# Changing an antibody against a Chloroflexota growth inhibitor

The target was a growth inhibitor from unclassified Chloroflexota, or possibly one domain of it.

Target sequence (residues cited without a prefix): MIGFNRGDVILINFVFSDESGIKLRPAIVVSSDDYHQGRNESVILAVTSRIDRLLIGDHVMADWKEAGLLYPSVATGIIRTINQDMIDRKLGTISSADMRAIDSNLHIMLNLS

Starting antibody Fv (heavy chain H: and light chain L:, each numbered sequentially): VH: EVQLVESGGGLVQPGGSLRLSCAASGFTSSDFYLHWVRQAPGKGLEWVASIRTNDGSTSYADSVKGRFTISADTSKNTAYLQMNSLRAEDTAVYYCARTVYGPLDYWGQGTLVTVSS VL: DIQMTQSPSSLSASVGDRVTITCRASQSVGDDLAWYQQKPGKAPKLLIYSATSLLSGVPSRFSGSRSGTDFTLTISSLQPEDFATYYCQQSFSNPLTFGQGTKVEIK

Here is the predicted structure of the unmutated complex.
């Protein structure tokens, strides 16, 4: 079973390309295990290595290396629903500290508090 | 320490064949893309071919399709470029480079291929 | 295919000068643009990825910027070790393509 949990750091293939893999993009799973029951979708935040332009909902990851990312990275406020078949592989798991910051940002950007 | 080491370059006559190797070491994952990028003397960089080491999927520049074949041996962390029907315009330094995602972040030092009568 | 057009092809500059190199993509590549430095007889080295992000260990005098399909590499105060050829490269779609290069020479 290819189980993905909230907080997984993953690579997503956004194009049907069997060639170079240059379309792989990191992301963080933010949907709950309950959300995944009975469906093949996950909700993710896009991750970028562009650390010089921060917008509301963006979090500069403190523990990006331990999470399996190759570069200093931002967990962006860009939320997407993806089909799990688009997931290329798991890179690692986000730290508790970074996940708490993301949770706070999700409340702010979606006006949930 | 992450390293890419090319080998197999040399002098070959037009129409001949040559096989290049790119040995990867120090990588924590065996799942990445290896690229061949070439540079003709005094010219810029040209992408040639790519392979994903995990599943063997490949892609080629139009200029080499049908003549070059990229392959990989994941047990040895080595990629190969089989070059057939070589032409003078294939004369270049051939670099291998790596991608997991994003840019070509590690490059080898290159191996020279000279195609000349 | 996405064509990357660099300008200038070459430039002469003195130590301490501010140097700007531009790269235009023939269509949108998003932020999927990298800059490489190559010294004679050596392999290219990655400087900037994701259009603007500086690789760890690269001096802060290097910076990248994007405006639409126009990308800029800037060296704020040129040093002797910066005399090299610079290439942009898009990784948005196959085939991967490079600019034709910009040679930075000592005046």
């Amino acid at each position: 079973m290819i189980g993905f949990n909230r907080g997984d750091v993953i690579l997503i293939n956004f194009v049907f390309s069997d060639e170079s893999g240059i379309k792989l993009r990191p992301a963080i799973v933010v949907s709950s295990d309950d959300y995944h029951q009975g469906r093949n979708e996950s909700v993710i935040l896009a991750v970028t290595s562009r650390i010089d332009r921060l917008l509301i909902g963006d979090h500069v990851m403190a523990d990006w290396k331990e999470a399996g990312l190759l570069y200093p990275s931002v967990a962006t406020g860009i939320i997407r629903t993806i089909n799990q078949d688009m997931i290329d592989r798991k890179l690692g798991t986000i730290s508790s500290a970074d996940m708490r910051a993301i949770d706070s940002n999700l409340h702010i950007m979606l006006n949930l508090s | 320490e992450v390293q890419l080491v090319e080998s197999g370059g040399g002098l070959v006559q037009p129409g001949g064949s040559l096989r290049l190797s790119c040995a990867a070491s120090g990588f924590t994952s065996s799942d990445f893309y290896l690229h061949w990028v070439r540079q003709a003397p005094g010219k810029g960089l040209e992408w040639v071919a790519s392979i994903r080491t995990n599943d063997g999927s490949t892609s080629y520049a139009d200029s080499v399709k049908g003549r070059f074949t990229i392959s990989a041996d994941t047990s040895k962390n080595t990629a190969y470029l089989q070059m057939n029907s070589l032409r003078a315009e294939d004369t270049a330094v051939y670099y291998c480079a790596r991608t997991v995602y994003g840019p070509l972040d590690y490059w080898g030092q290159g191996t020279l291929v000279t195609v000349s009568s | 295919d996405i064509q990357m057009t660099q300008s200038p092809s070459s430039l002469s500059a003195s130590v301490g000068d501010r140097v700007t190199i531009t790269c235009r993509a023939s269509q949108s590549v998003g932020d999927d643009l990298a800059w490489y430095q190559q010294k004679p007889g050596k392999a290219p080295k990655l400087l900037i990825y994701s259009a603007t992000s500086l690789l760890s260990g690269v001096p802060s005098r290097f910076s990248g910027s994007r405006s639409g399909t126009d990308f800029t590499l800037t060296i704020s105060s040129l040093q002797p070790e910066d005399f090299a050829t610079y290439y942009c490269q898009q990784s948005f779609s196959n085939p991967l393509t490079f600019g034709q290069g910009t040679k930075v020479e000592i005046k």

All structures and binding effects described here were computed, and none was measured.

## 1. L:T52N

In CDR-L2, L:T52 only grazed the target's R50 and D52. The predicted interaction of the L:T52N mutant kept about the strength of the parent, here the starting antibody. Asparagine hydrogen-bonded to both residues and leaned against R50, but these bonds may merely have replaced bonds to water. The change was not kept.

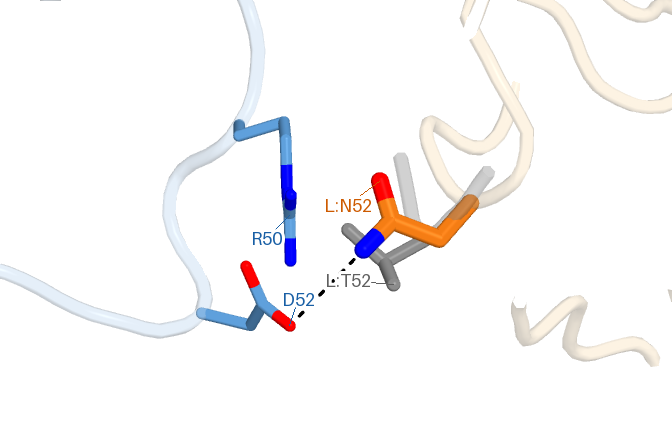
L:T52N beside R50 and D52, with the old side chain gray, the new one orange and target residues blue. Throughout, dashed lines are the polar contacts of just the one model drawn; only those that persist from model to model count as bonds in the text.

## 2. H:S59G

H:S59, in CDR-H2, made marginal contact with E19. Adding H:S59G was expected to make binding little different, so the parent stayed. Glycine remained at the edge of E19. Elsewhere, H:H35 met S20 and L:N94 hydrogen-bonded to D18, while H:Y101 lost contact with L24, shifts that may have offset one another.

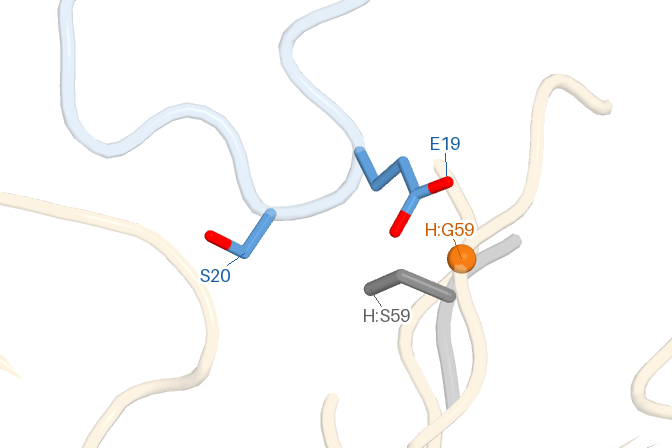
H:S59G near the target's E19 and S20.

## 3. L:Y49Q

The framework residue L:Y49 rested against S49 and Y71. What L:Y49Q did to modelled binding was essentially nothing, and it was set aside. Glutamine retained the Y71 contact and hydrogen-bonded to S49. New contacts appeared at I22 and E19, but the hydrogen bonds from H:D105 to Y71 and L:S50 to S49 disappeared. An aromatic ring seemed dispensable here.

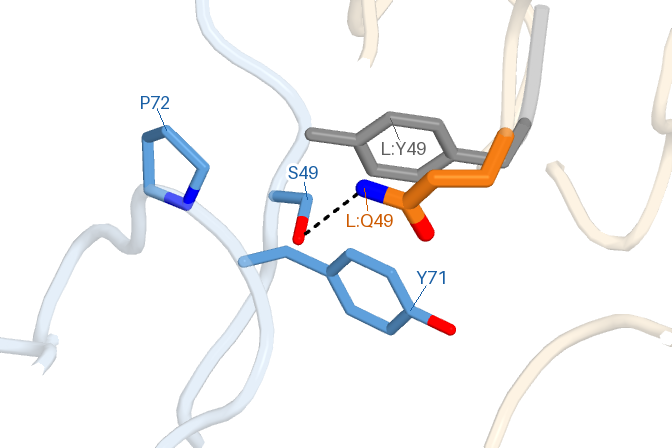
L:Y49Q with the target's S49, Y71 and P72.

## 4. H:Y33E/H:P103L/L:Y49I

H:Y33 in CDR-H1 lay against G21, H:P103 in CDR-H3 against Y71, and L:Y49 against S49 and Y71. The mutant's predicted interaction lost a great deal of strength against the parent, which was retained. No reliable bound arrangement emerged, leaving the new contacts unknown. Replacing the proline and tyrosine around Y71 may have disrupted its seat, or glutamate may have suited its surroundings poorly, but no single change could be blamed.

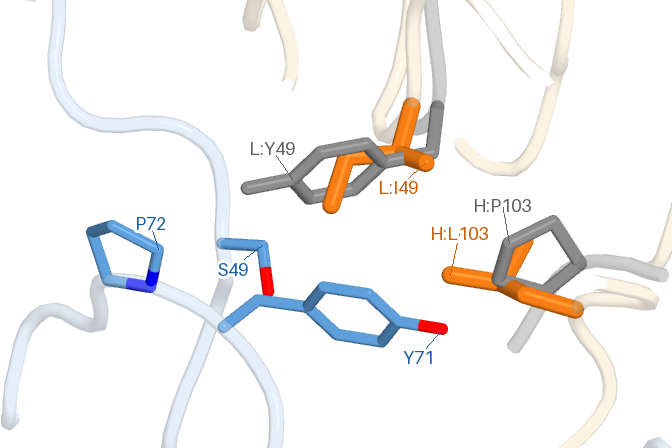
L:Y49I and H:P103L with the target's S49, Y71 and P72.

## 5. L:L55I

L:L55, in CDR-L2, also bordered Y71. Adding L:L55I was predicted to leave binding much as it was. Isoleucine made the same contact, as might be expected of an equally sized hydrophobic side chain, and the parent kept its leucine.

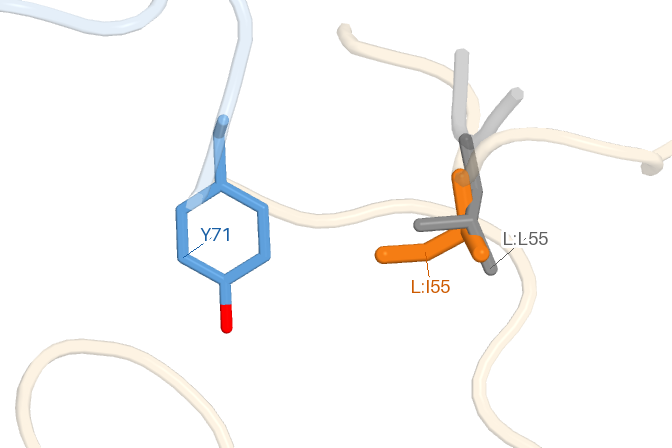
L:L55I beside the target's Y71.

## 6. H:D31S/H:Y101F/L:S93G

H:D31 in CDR-H1 held R89 through a salt bridge and a backbone hydrogen bond, despite the like charge of nearby D88. H:Y101 in CDR-H3 nestled among L11, L24, P26, L70 and Y71 and hydrogen-bonded to the L70 backbone. L:S93 in CDR-L3 just brushed K23.

The combined effect on computed binding was to reduce it sharply, and the mutant was dropped. It could not be placed on the target with confidence. Losing the aspartate's charge or the tyrosine's hydroxyl was a plausible cause, though neither was tested alone.

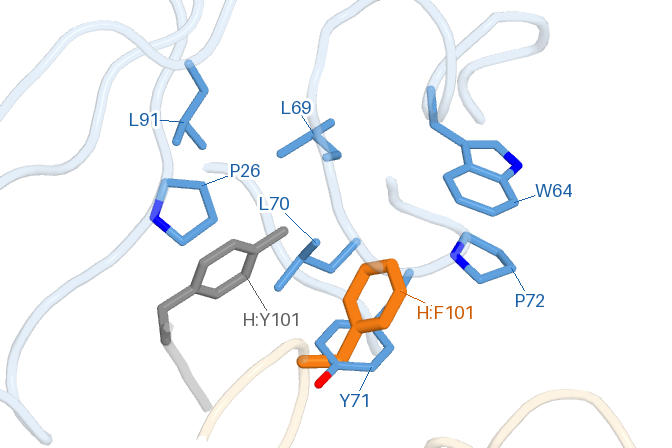
H:Y101F laid onto the parent's pose, among P26, W64, L69, L70, Y71, P72 and L91.

## 7. L:S91D

In CDR-L3, L:S91 scarcely reached I22. The predicted interaction of the L:S91D mutant gained strength over the parent, and it became the new parent. Aspartate formed a salt bridge and a backbone hydrogen bond with K23, while L:F92 gave up its own bond to that lysine. L:S50 traded its hydrogen bond for packing against S49 and R50, and L:L55 left Y71. Giving K23 a charged partner probably outweighed the losses.

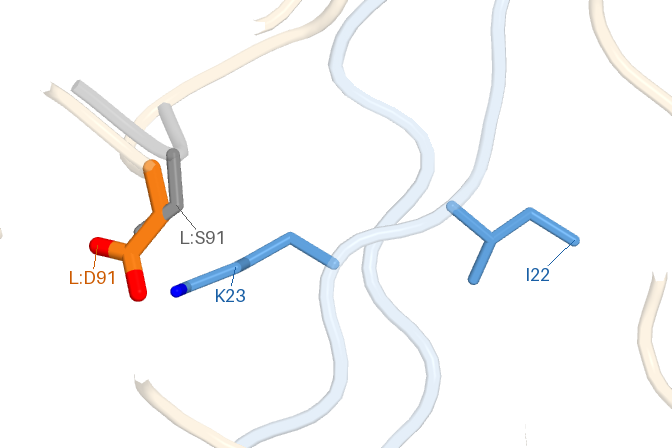
L:S91D with the target's I22 and K23.

## 8. H:Y33F/H:D55K/L:N94H

In this parent, H:Y33 touched L24, H:D55 in CDR-H2 had no consistent partner, and L:N94 in CDR-L3 sat against S20, bonding to its backbone. Adding these changes was expected to make binding tighter, and all three were carried forward.

Phenylalanine contacted both I22 and L24, lysine came just within reach of D88, and histidine lay against G21. A less polar ring may have suited the hydrophobic patch, and a positive charge the acidic D88, but the contributions could not be separated.

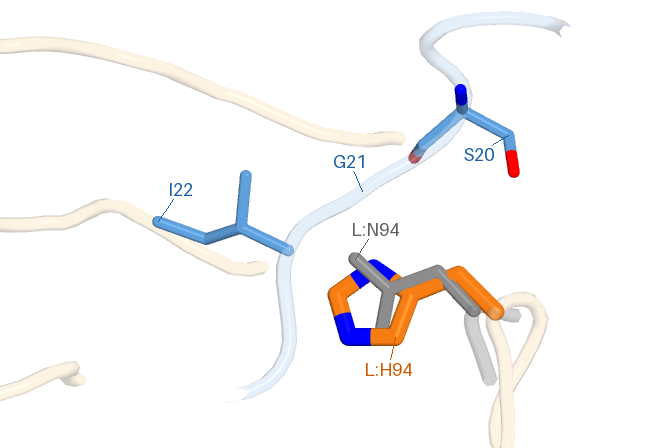
L:N94H alongside the target's S20, G21 and I22.

## 9. H:F33W/L:S53R/L:S93L

H:F33 covered I22 and L24, L:S53 in CDR-L2 hydrogen-bonded to the S49 backbone, and L:S93 now touched F16. What this mutant did to predicted binding was reduce it greatly, so the parent stood.

Tryptophan lost L24, and leucine lost F16. Arginine kept the backbone bond and pressed against S49 and I51. Although contacts appeared elsewhere, the salt bridge from H:D31 to R89 and the hydrogen bond from H:D105 to Y71 broke. The larger side chains may together have pushed the antibody out of its fit.

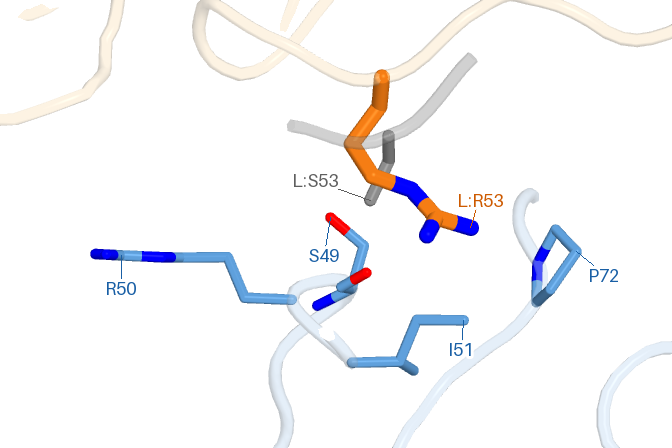
L:S53R with the target's S49, R50, I51 and P72.

## 10. H:R52K

H:R52, in CDR-H2, formed a salt bridge with D88 while lying near the positively charged R89. The modelled interaction of the H:R52K mutant gained strength over the parent, and the change was kept. Lysine had the same partners, so the contacts did not explain the gain. Its smaller charged group may have been easier to accommodate beside R89.

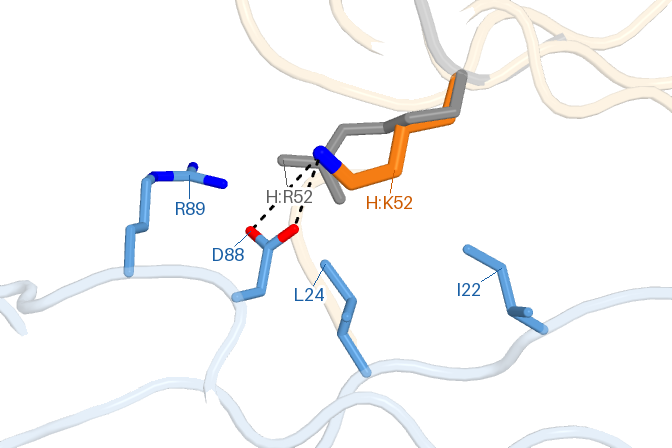
H:R52K among the target's I22, L24, D88 and R89.

## 11. L:S50M

L:S50, in CDR-L2, sat against S49 and R50. Adding L:S50M was predicted to make no real difference to binding, and serine stayed. Methionine touched the same residues, apparently finding nothing more to grip with its extra length.

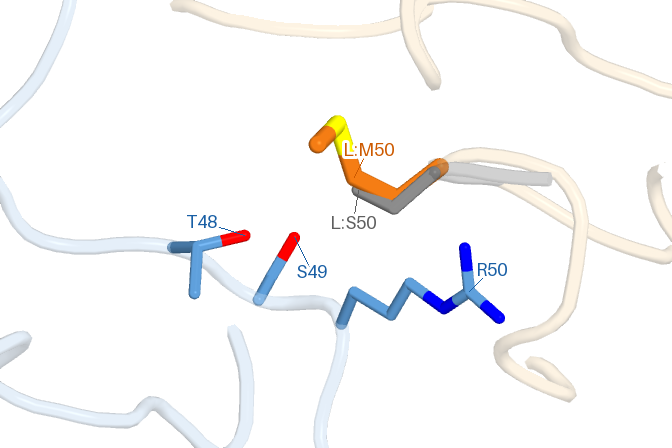
L:S50M near the target's T48, S49 and R50.

## 12. H:K52R/L:Y49W/L:S53A

H:K52 paired with D88, L:Y49 contacted S49 and Y71, and L:S53 bonded to the S49 backbone. The mutant's effect on computed binding was to reduce it, and it was not adopted.

Arginine and tryptophan kept their predecessors' partners, while alanine touched S49 without the hydrogen bond. L:S50 lost its packing, and L:L55 regained Y71. Undoing H:R52K probably accounted for some of the decline, with the light-chain changes possibly adding to it.

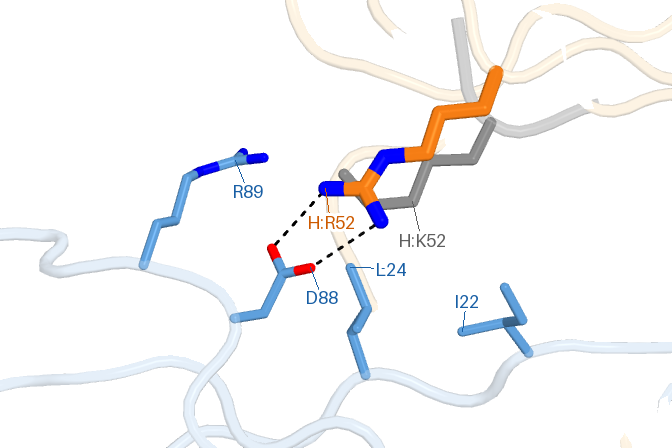
H:K52R with the target's I22, L24, D88 and R89.

## 13. H:K52R/L:D91S/L:H94N

These changes restored starting residues where H:K52 paired with D88, L:D91 paired with K23, and L:H94 now bonded to the S20 backbone. The predicted interaction lost much of its strength against the parent, which stayed in place.

Arginine still bridged to D88 and asparagine hydrogen-bonded to S20, but serine only skimmed K23. The drop was consistent with undoing the separate gains from L:S91D and H:R52K, while the histidine's share remained unknown.

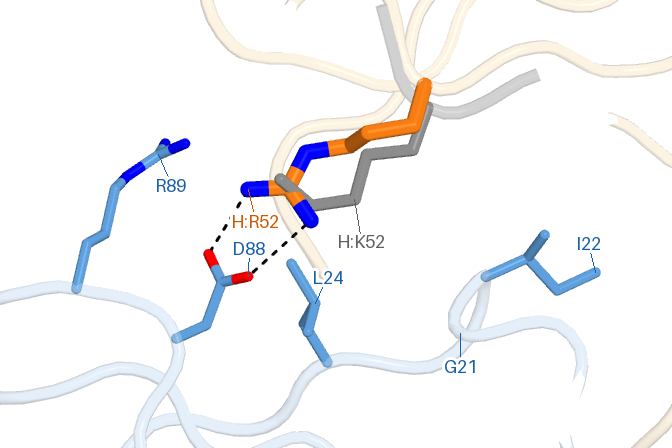
H:K52R amid the target's G21, I22, L24, D88 and R89.

## 14. H:D31T/L:D91S/L:S93G

H:D31 and L:D91 formed salt bridges with R89 and K23, respectively, and L:S93 rested on F16. Adding these changes was expected to make binding weaker, and none was kept.

Threonine preserved only the backbone bond to R89, while the new serine and glycine made glancing contacts. Hydrogen bonds appeared from H:K52 to N13 and from L:F92 to K23, but apparently could not make up for the missing charge pairs and packing.

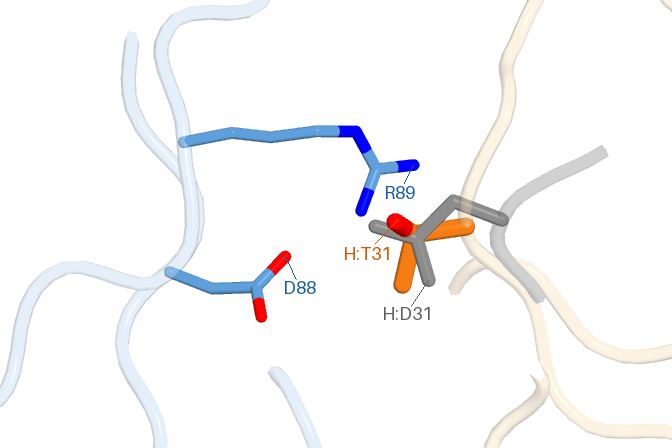
H:D31T beside the target's D88 and R89.

## 15. H:T58N

H:T58, in CDR-H2, had no lasting contact with the target. What H:T58N did to modelled binding was essentially nothing. Asparagine found no partner either, which likely explained the result, and the parent was unchanged.

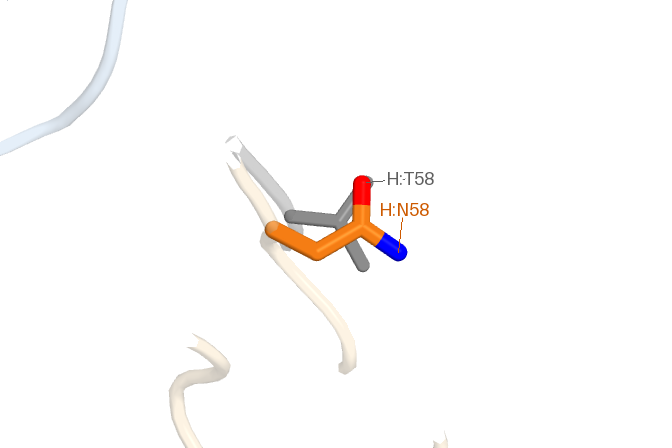
H:T58N, with no target residue close enough to draw.

## 16. H:Y101R

H:Y101 still occupied the patch formed by L11, L24, P26, L70 and Y71, bonding to the L70 backbone. The predicted interaction of the H:Y101R mutant lost strength severely, so tyrosine was retained. No dependable complex was obtained. A flexible, charged side chain was probably a poor substitute for a ring in such hydrophobic surroundings.

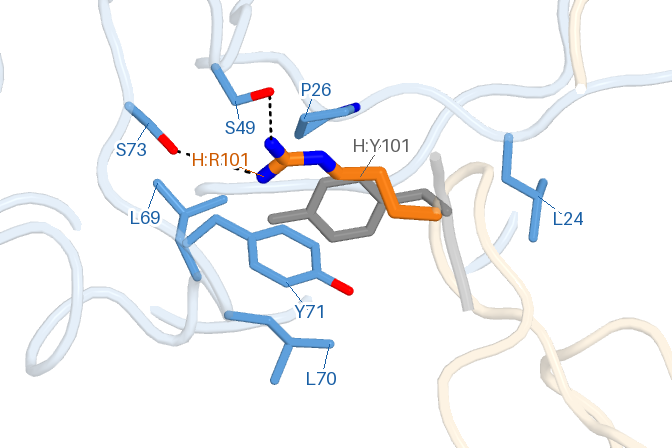
H:Y101R with target residues including L24, P26, L70 and Y71.

## 17. L:F92L

L:F92, in CDR-L3, lay at the fringe of F16, K23 and R25. Adding L:F92L was predicted to leave binding about the same, and it was not carried forward. Leucine made equally faint contacts, suggesting that the ring contributed little.

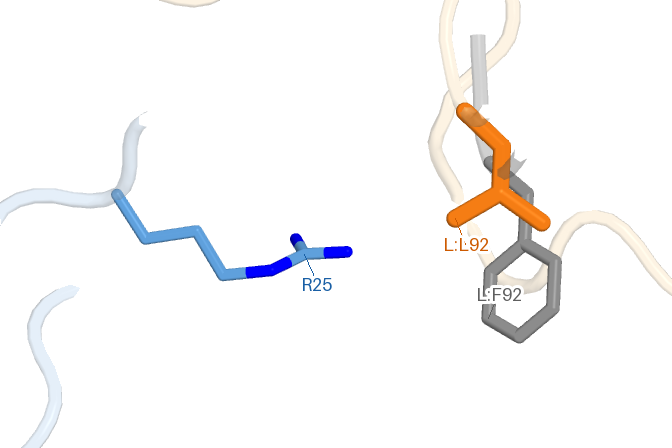
L:F92L near the target's R25.

## The resulting antibody

The best design was the mutant from trial 10, carrying H:Y33F/H:R52K/H:D55K/L:S91D/L:N94H. Its predicted binding was far better than that of the starting antibody, and its interface was modelled with confidence.

Final sequences: VH: EVQLVESGGGLVQPGGSLRLSCAASGFTSSDFFLHWVRQAPGKGLEWVASIKTNKGSTSYADSVKGRFTISADTSKNTAYLQMNSLRAEDTAVYYCARTVYGPLDYWGQGTLVTVSS VL: DIQMTQSPSSLSASVGDRVTITCRASQSVGDDLAWYQQKPGKAPKLLIYSATSLLSGVPSRFSGSRSGTDFTLTISSLQPEDFATYYCQQDFSHPLTFGQGTKVEIK

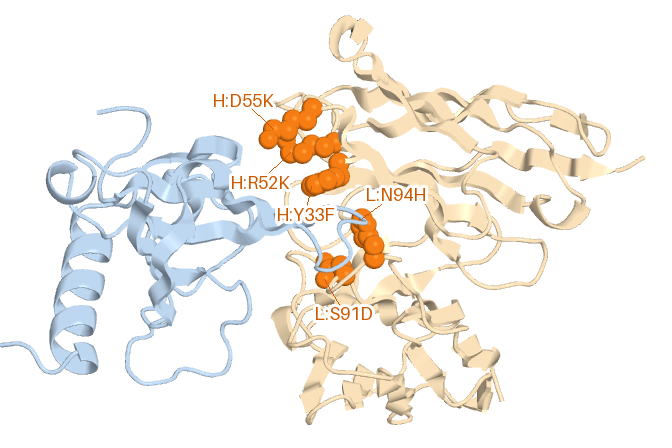
The whole final complex, with the target pale blue, the antibody pale orange and side chains that differ from the start as orange spheres.

## What this target wants from a binder

The predictions favored a tyrosine at H:101, set against L11, L24, P26, L70 and Y71 and bonded to the L70 backbone. Around it, H:V100 touched L70, while H:P103, H:D105 and L:Y49 held Y71. H:F33 covered I22 and L24, although its predicted benefit could not be separated from those of H:K55 and L:H94.

They also favored complementary charges. The clearest evidence was for aspartate at L:91 facing K23, and for lysine over arginine at H:52 facing D88. The final model also paired H:D31 with R89, L:D31 with R50 and L:D32 with R25, though the latter two positions were never varied.

The changes to avoid were arginine at H:101 and, judging from combined mutants, removing that tyrosine's hydroxyl, neutralizing H:D31 or L:D91, or enlarging H:F33, L:S53 and L:S93 together. H:Y33E/H:P103L/L:Y49I was also strongly disfavored. The single changes tried at H:58, H:59, L:49, L:50, L:52, L:55 and L:92 were tolerated but brought no predicted gain, even when they added hydrogen bonds.